# Mutating a minibinder against a bacterial toxin

The target is a toxin from a Gammaproteobacteria bacterium.

Target sequence: MPSYRLSPEAKKELLTIHAHTQYKWGIQQAQKYIDALEKKCEQLARSPHIGRERPEIKTGYRSITEGKHVIFYRVGDSGIEILRVLHGRMDIEHRMEQL

Starting minibinder: QRRYFPNPKQQKKLNKVAKDVQGMAITIDGNDVTFAVLRRKGGRLSLLSETAKNVPKSKRKSALKKAVRKIAKKFKLNEAFVEAFTQIIDEILQ

Modelled complex:
């Protein structure tokens, strides 16, 4: 089965997204939103080329939107790596440089 | 509002007792403290959290340790998990 793994940064971002969503809209909505992000990650593992190429950030980086967040990933030898999960209104190039 | 995450050494400790735990966070928002765990099992992500409201600063550790036990029960995790998370809470909030 194709798989994905989460970078340390992406793990922290998912925990932050859950905490924010839970605070604003409650635990059920937070879980629903995390489930949607997870399902998108599974989709990317099965079909890695459905996201946009982002060579202006770095060669090999791709992105796809889910809800209000953009998932950044790259294709590796045995699956994909989820690099970041950033709010779509952020200055993405600046945030990716801080890595 | 302040948020704390395990460092890499602390994450390795968690992985020894609960390999499907991907991460954890502690959030302190005024007098409210929250403990959250990100788990991946069978390809599915699950994120559970427990919040203790109106917790004085002197009782933050005990409130968070109680939240650890609640999450361990929900995830059906053993006492080794509770001990590891409790130790990490002590390290983060010292």
């Amino acid at each position: 089965m194709p798989s994905y793994r989460l970078s340390p940064e992406a793990k922290k971002e998912l925990l932050t997204i859950h905490a924010h969503t839970q605070y604003k809209w409650g635990i059920q909505q937070a879980q629903k939103y995390i489930d949607a992000l997870e399902k998108k990650c599974e989709q990317l593992a099965r079909s890695p080329h459905i996201g946009r190429e982002r060579p202006e950030i770095k060669t090999g980086y791709r992105s796809i939107t889910e809800g209000k967040h953009v998932i950044f990933y790259r294709v590796g030898d045995s699956g994909i790596e989820i690099l970041r999960v950033l709010h779509g209104r952020m200055d993405i190039e600046h945030r990716m440089e801080q890595l | 509002q302040r948020r704390y995450f395990p460092n890499p050494k602390q994450q390795k400790k968690l992985n020894k007792v609960a390999k499907d735990v991907q991460g954890m966070a502690i959030t302190i928002d005024g007098n409210d403290v929250t403990f959250a765990v990100l788990r991946r099992k069978g390809g599915r992500l699950s994120l559970l959290s427990e919040t203790a409201k109106n917790v004085p600063k002197s009782k933050r550790k005990s409130a968070l340790k109680k939240a650890v036990r609640k999450i361990a029960k929900k995830f059906k995790l053993n006492e080794a998990f509770v001990e590891a998370f409790t130790q990490i809470i002590d390290e983060i909030l010292q």

All structures and effects on binding described here are a model's predictions, plausible estimates rather than measurements.

## The third strand and nearby loops

Round 1 changed the binder's L to W at position 38, and the variant scored far below the starting design. The leucine had rested against the target's K11 and L15. With tryptophan, the model found no reliable placement for the binder, which suggests that the double ring was too bulky for this spot.

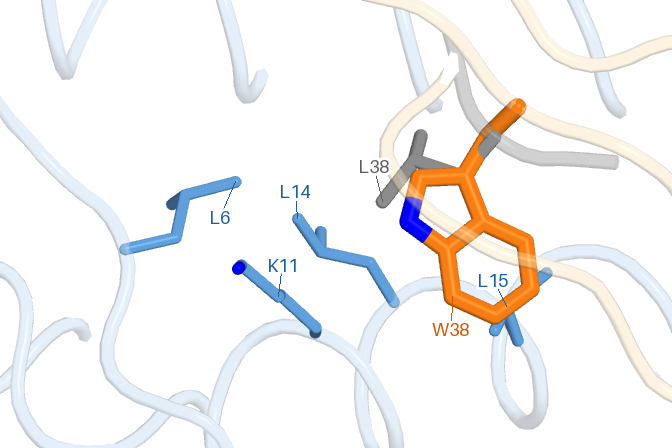
L to W at position 38, overlaid on the earlier pose, with the old side chain gray, the new one orange and target L6, K11, L14 and L15 blue. Dashes in these pictures mark polar contacts in a single prediction; the description keeps to bonds found in a majority of the models.

Round 2 swapped G to H at position 43, in a binder loop, and predicted binding weakened. Both residues only grazed the target's Y4, E38 and E42, so the contacts offered no explanation. The loop may have needed backbone angles that glycine adopts more easily.

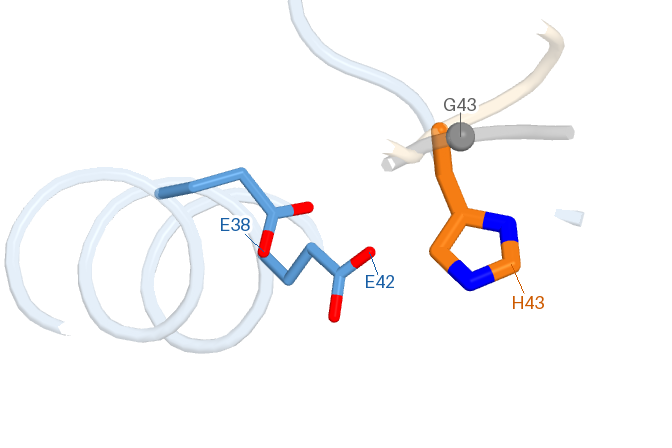
G to H at position 43, near target E38 and E42.

Round 3 paired K to R at position 13 with R to M at position 40. The variant scored about level with the start, and neither mutation was kept. Position 13, in the first helix, made no lasting target contact either way. On the third strand, methionine lost arginine's hydrogen bond to the backbone of target Y4 but still lay against that residue and also reached L6. Added contacts, including binder D29 with target Y23 and binder T51 with target Q22, may have offset the loss.

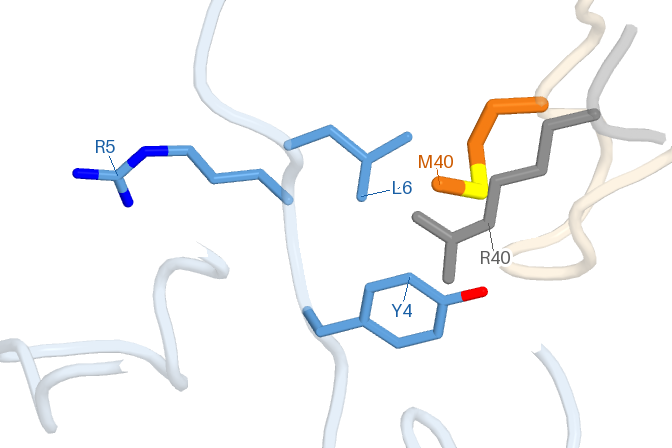
R to M at position 40, beside target Y4, R5 and L6.

In round 4, F to H at position 5 gave weaker predicted binding. This loop phenylalanine had covered the target's K12 and L15, whereas histidine touched only K12. The smaller, more polar ring was probably a poorer partner for a hydrophobic leucine.

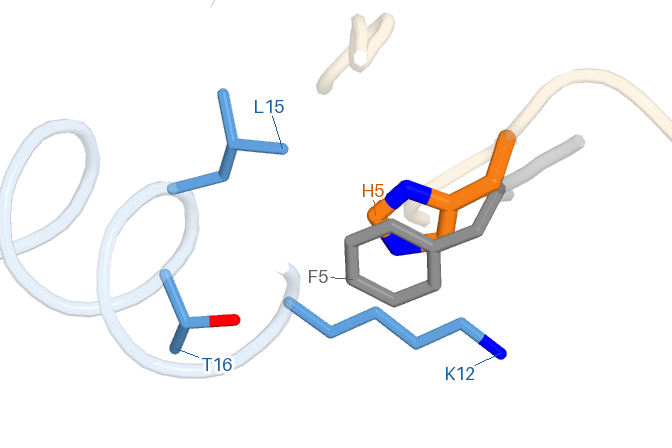
F to H at position 5, with target K12, L15 and T16.

Round 5 combined R to K at position 3 with R to P at position 39, and scored far below the start. No dependable binding arrangement emerged. Binder R3 had leaned on target T16, while R39 had no regular partner on the target. Proline lacks the backbone hydrogen that strands use to pair, so it may have disturbed the third strand, but neither mutation was tried alone.

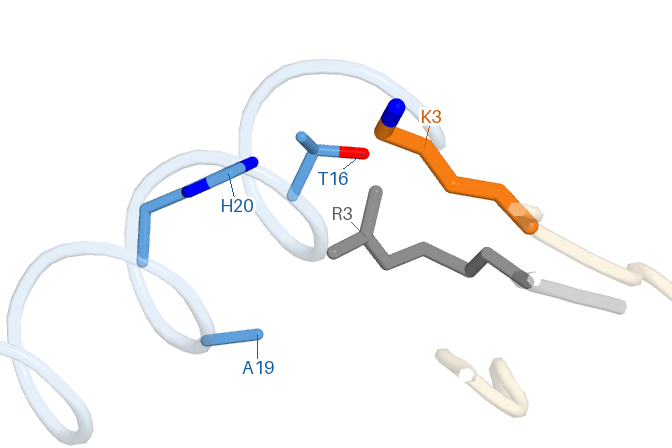
R to K at position 3, near target T16, A19 and H20.

Round 6, G to K at position 42, left predicted binding essentially unchanged and was not adopted. Neither residue engaged the target consistently, so this loop position seemed to accept a long, charged side chain without profiting from it.

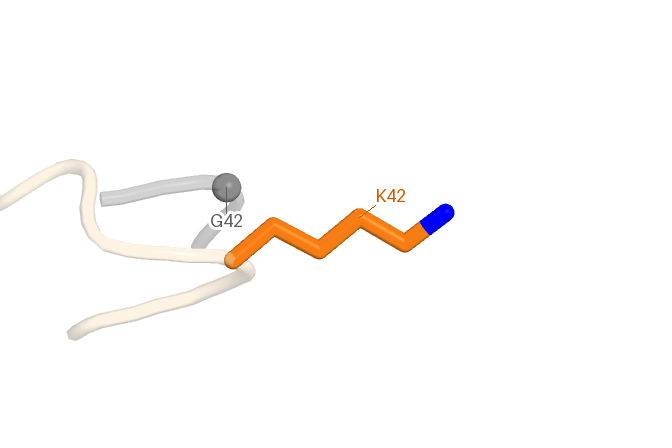
G to K at position 42, with no target residue close enough to be drawn.

With R to Y at position 40, round 7 scored below the start. Tyrosine lost the hydrogen bond to the backbone of target Y4 and merely brushed S3 and Y4. The extra contacts from binder D29 and T51 reappeared, yet did not make up the difference. Since the methionine variant had held level without that bond, a flexible chain able to lie against Y4 may have mattered more than the bond itself.

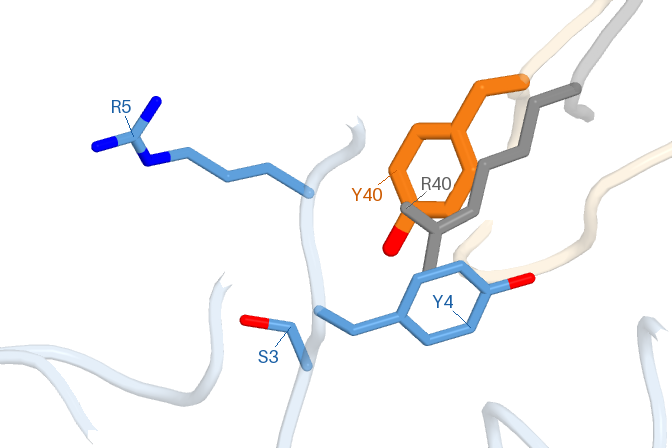
R to Y at position 40, beside target S3, Y4 and R5.

## The strands facing the target's helix

Round 8 changed S to D at position 49, on the fourth strand, and predicted binding was weaker. Serine had hydrogen-bonded to target Q22. Aspartate instead formed a salt bridge with target K12, and the binder sat differently. The charge may have been a poor fit at the original site, and the new ion pair did not compensate.

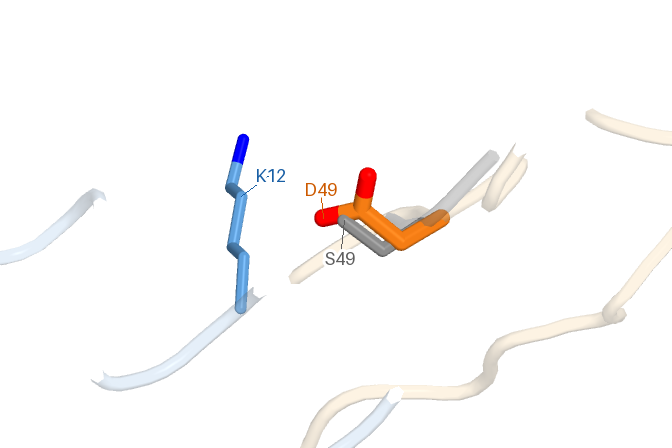
S to D at position 49, with the old binder overlaid on the new pose and target K12 shown.

Round 9 made A to V at position 36. It scored above the start and became the best design so far. Alanine had hardly reached target L15, but valine nestled against L15, H18 and A19. Valine suits strands, and its two extra carbons plausibly filled a gap over the helix. The binder's D29 and D32 also gained contacts with target Y23, including a hydrogen bond from D32.

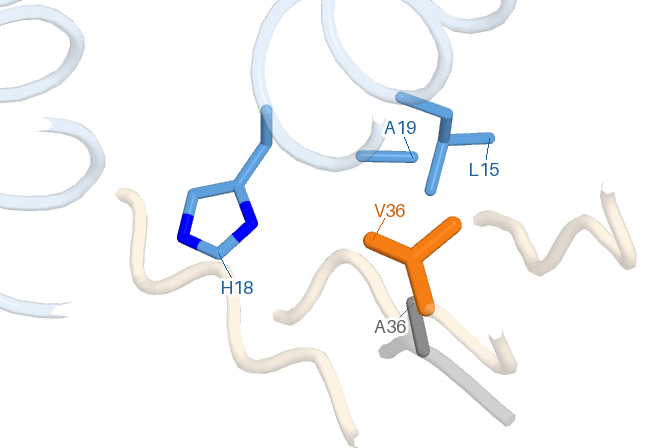
A to V at position 36, with target L15, H18 and A19.

Round 10 introduced G to L at position 23 and M to F at position 24, both on the second strand. Predicted binding was weaker than for the best design so far. Leucine touched the target's K11, K12 and L15, where glycine had only skimmed L15, while position 24 stayed marginal. However, the binder lost the D29 contact with target Y23 and the hydrogen bonds from S49 and T51 to target H18 and Q22. Added bulk may have levered those distant contacts apart.

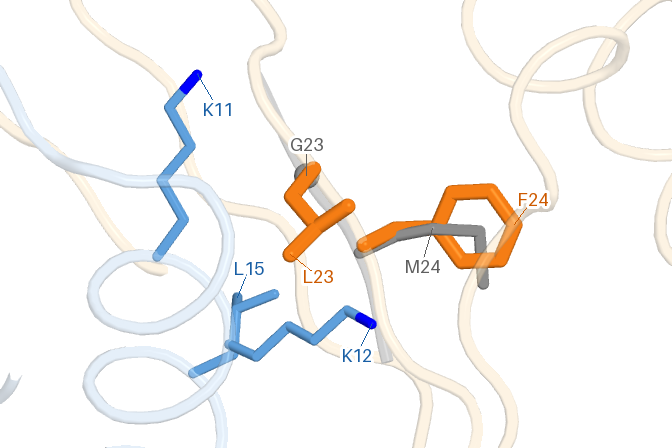
G to L at position 23 and M to F at position 24, near target K11, K12 and L15.

## The edges of the interface

Round 11 brought together Q to E at position 1 and R to K at position 44. Predicted binding strengthened, and both were carried forward. Before and after, the binder's first residue only grazed target H20, and position 44, on the fourth strand, only grazed target E38. These contacts did not explain the gain, and neither mutation could be credited separately.

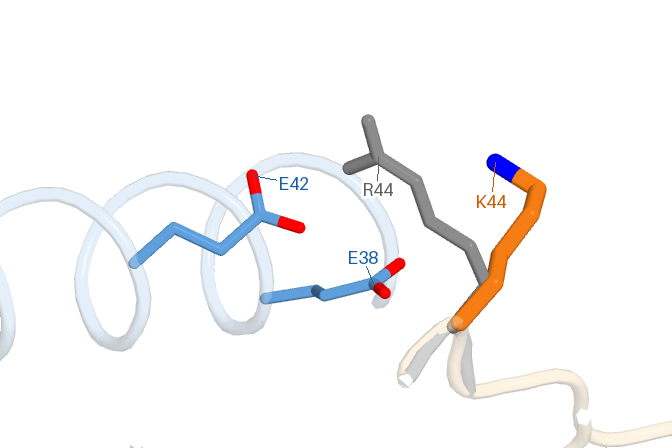
R to K at position 44, near target E38 and E42.

Round 12 tried G to M at position 23 with L to Y at position 48, and scored far below the best design so far. Methionine reached the target's K11, K12 and L15, as leucine had. Tyrosine traded faint contacts with target H18 and Q31 for packing against I27. Binder L45 gained target L6, while binder D29 lost target Y23. Both variants that enlarged position 23 had fared worse, hinting at limited room, though each carried a second mutation.

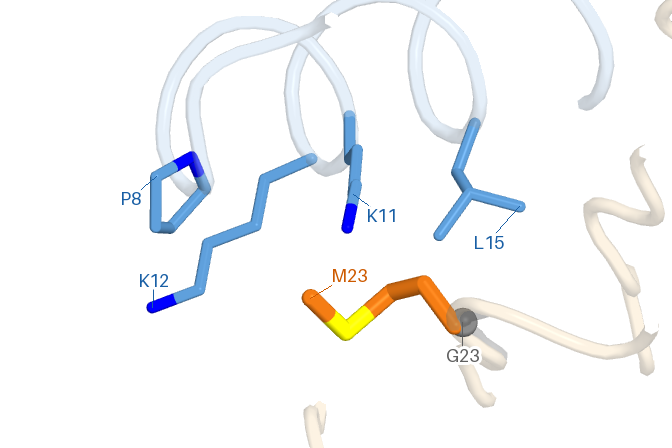
G to M at position 23, with target P8, K11, K12 and L15.

For S to T at position 49, in round 13, predicted binding barely moved, so serine stayed. By then serine was hydrogen-bonding to target H18 and touching Q22. Threonine kept both interactions, adding contact with A19 and a backbone hydrogen bond to Q22. Losses elsewhere may have cancelled these gains: binder R3 left target T16, and binder D29 and D32 loosened their hold on target Y23.

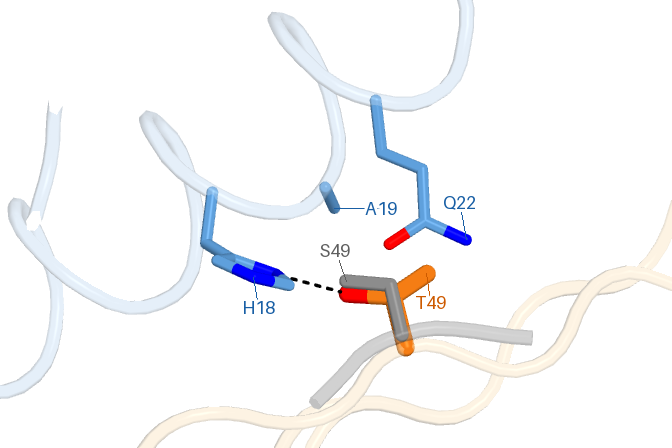
S to T at position 49, with target H18, A19 and Q22.

## The surface around target A19 and Y23

Round 14 changed T to F at position 27 and scored above the best design so far, replacing it. Threonine, on the second strand, had scarcely touched target A19, whereas phenylalanine spread across L15, T16 and A19. Alanine's small side chain likely left room for a ring to cover this largely nonpolar patch. That apparently outweighed the loss of contacts from binder R3, D29 and L47 to target T16, Y23 and Q31, respectively.

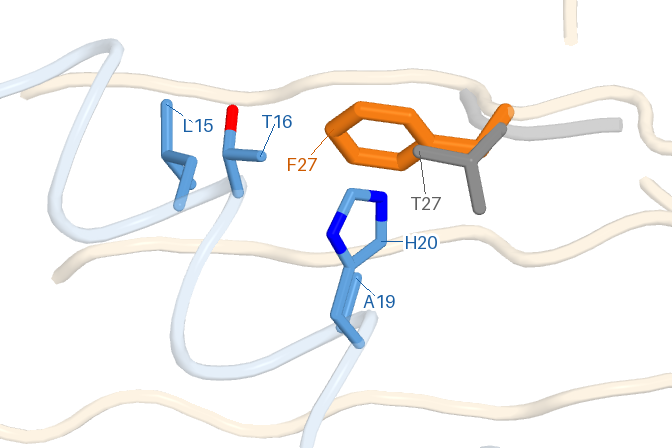
T to F at position 27, with target L15, T16, A19 and H20.

In round 15, E to Q at position 1 and D to M at position 32 made predicted binding far weaker. In the best design so far, binder E1 hydrogen-bonded to target H20, and binder D32, on the third strand, to target Y23. Both bonds vanished as the binder shifted: glutamine landed on target Y4 and L6, and methionine lay loosely near R5 and K11. Binder Q22, T34 and V36 also lost contacts. The acidic residues may have helped fix the orientation, although their separate roles were unresolved.

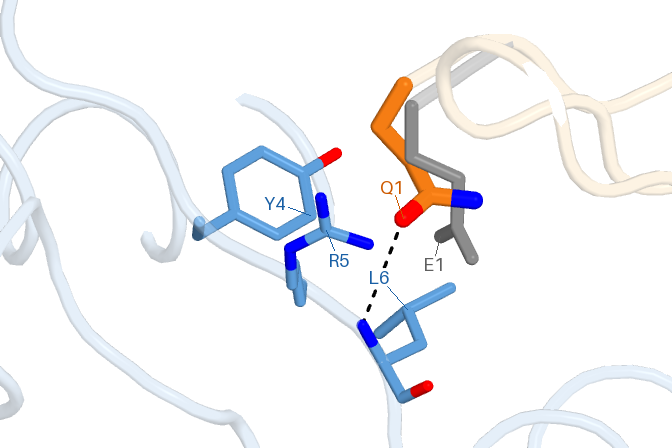
E to Q at position 1, with the old binder overlaid on the new pose and target Y4, R5 and L6 shown.

Round 16, D to N at position 29, scored about even with the best design so far and was set aside. The neutral asparagine, on the second strand, settled against target Y23, which aspartate had only brushed. Meanwhile binder F27 lost target L15 and binder T34 lost target A19, suggesting an even trade.

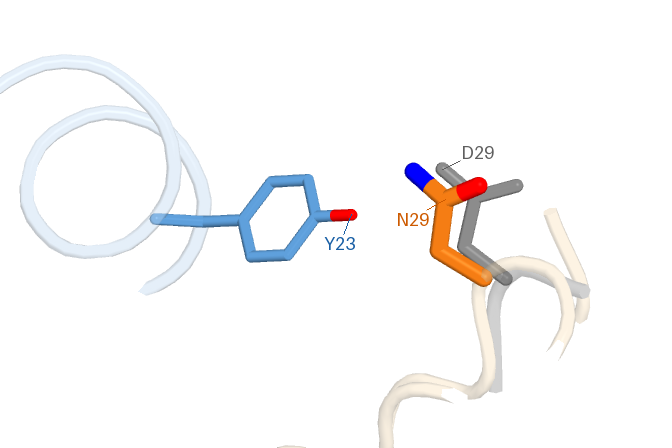
D to N at position 29, beside target Y23.

Round 17 joined S to T at position 49 with F to M at position 75. Predicted binding was much the same, and neither was retained. Threonine again added contacts with target A19 and Q22, while binder D32, T34 and T51 each lost one, with target Y23, A19 and Q22, respectively. Position 75, in the second helix, stayed out of the interface.

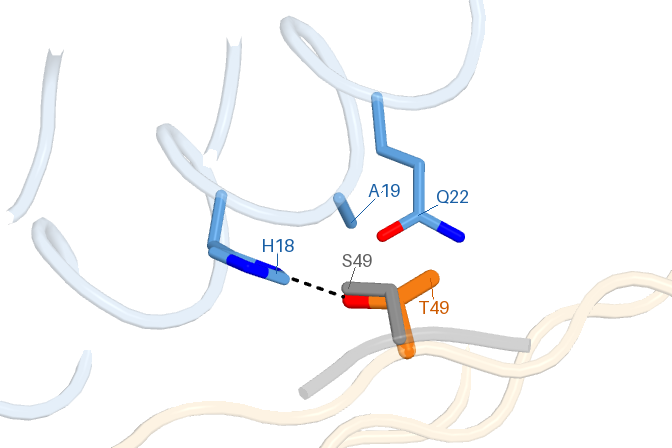
S to T at position 49, near target H18, A19 and Q22.

## What the target wants from a binder

The best design overall came from round 14 and scored far above the start, with a confidently modelled interface. It carried Q to E at position 1, T to F at position 27, A to V at position 36 and R to K at position 44.

Final minibinder: ERRYFPNPKQQKKLNKVAKDVQGMAIFIDGNDVTFVVLRRKGGKLSLLSETAKNVPKSKRKSALKKAVRKIAKKFKLNEAFVEAFTQIIDEILQ

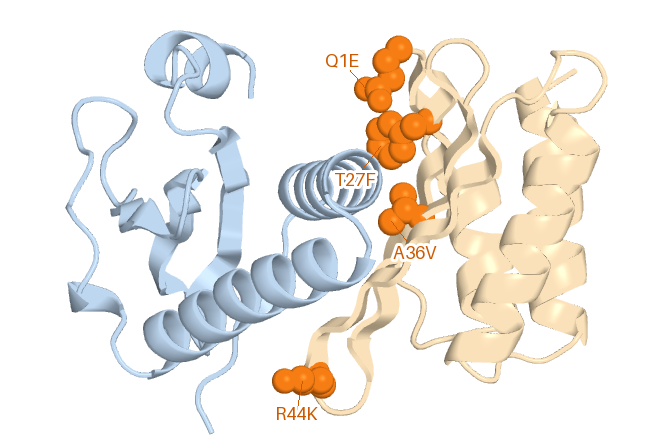
The final complex, with the target pale blue, the binder pale orange and side chains that differ from the start as orange spheres.

The predictions favored hydrophobic coverage of the target helix around L15 and A19. Binder F5, A25, F27, V36, L38 and L47 all met target L15. The clearest gains came from a small branched side chain at binder position 36 and an aromatic ring at 27, while phenylalanine at 5 and leucine at 38 were worth preserving.

Around that core, the modelled interface relied on polar partners: binder E1 with target H20, D32 with Y23, T51 with Q22, and K44 with E38. Binder position 49 suited a small hydroxyl-bearing residue facing target H18, and position 40 a long, flexible chain against target Y4.

The predictions disfavored tryptophan at binder position 38, histidine at 5 or 43, tyrosine at 40 and aspartate at 49. Paired mutations also argued, less conclusively, against bulk at 23, proline at 39 and removing the acids at 1 and 32. Added contacts did not always mean stronger predicted binding, since they often came with losses elsewhere in the interface.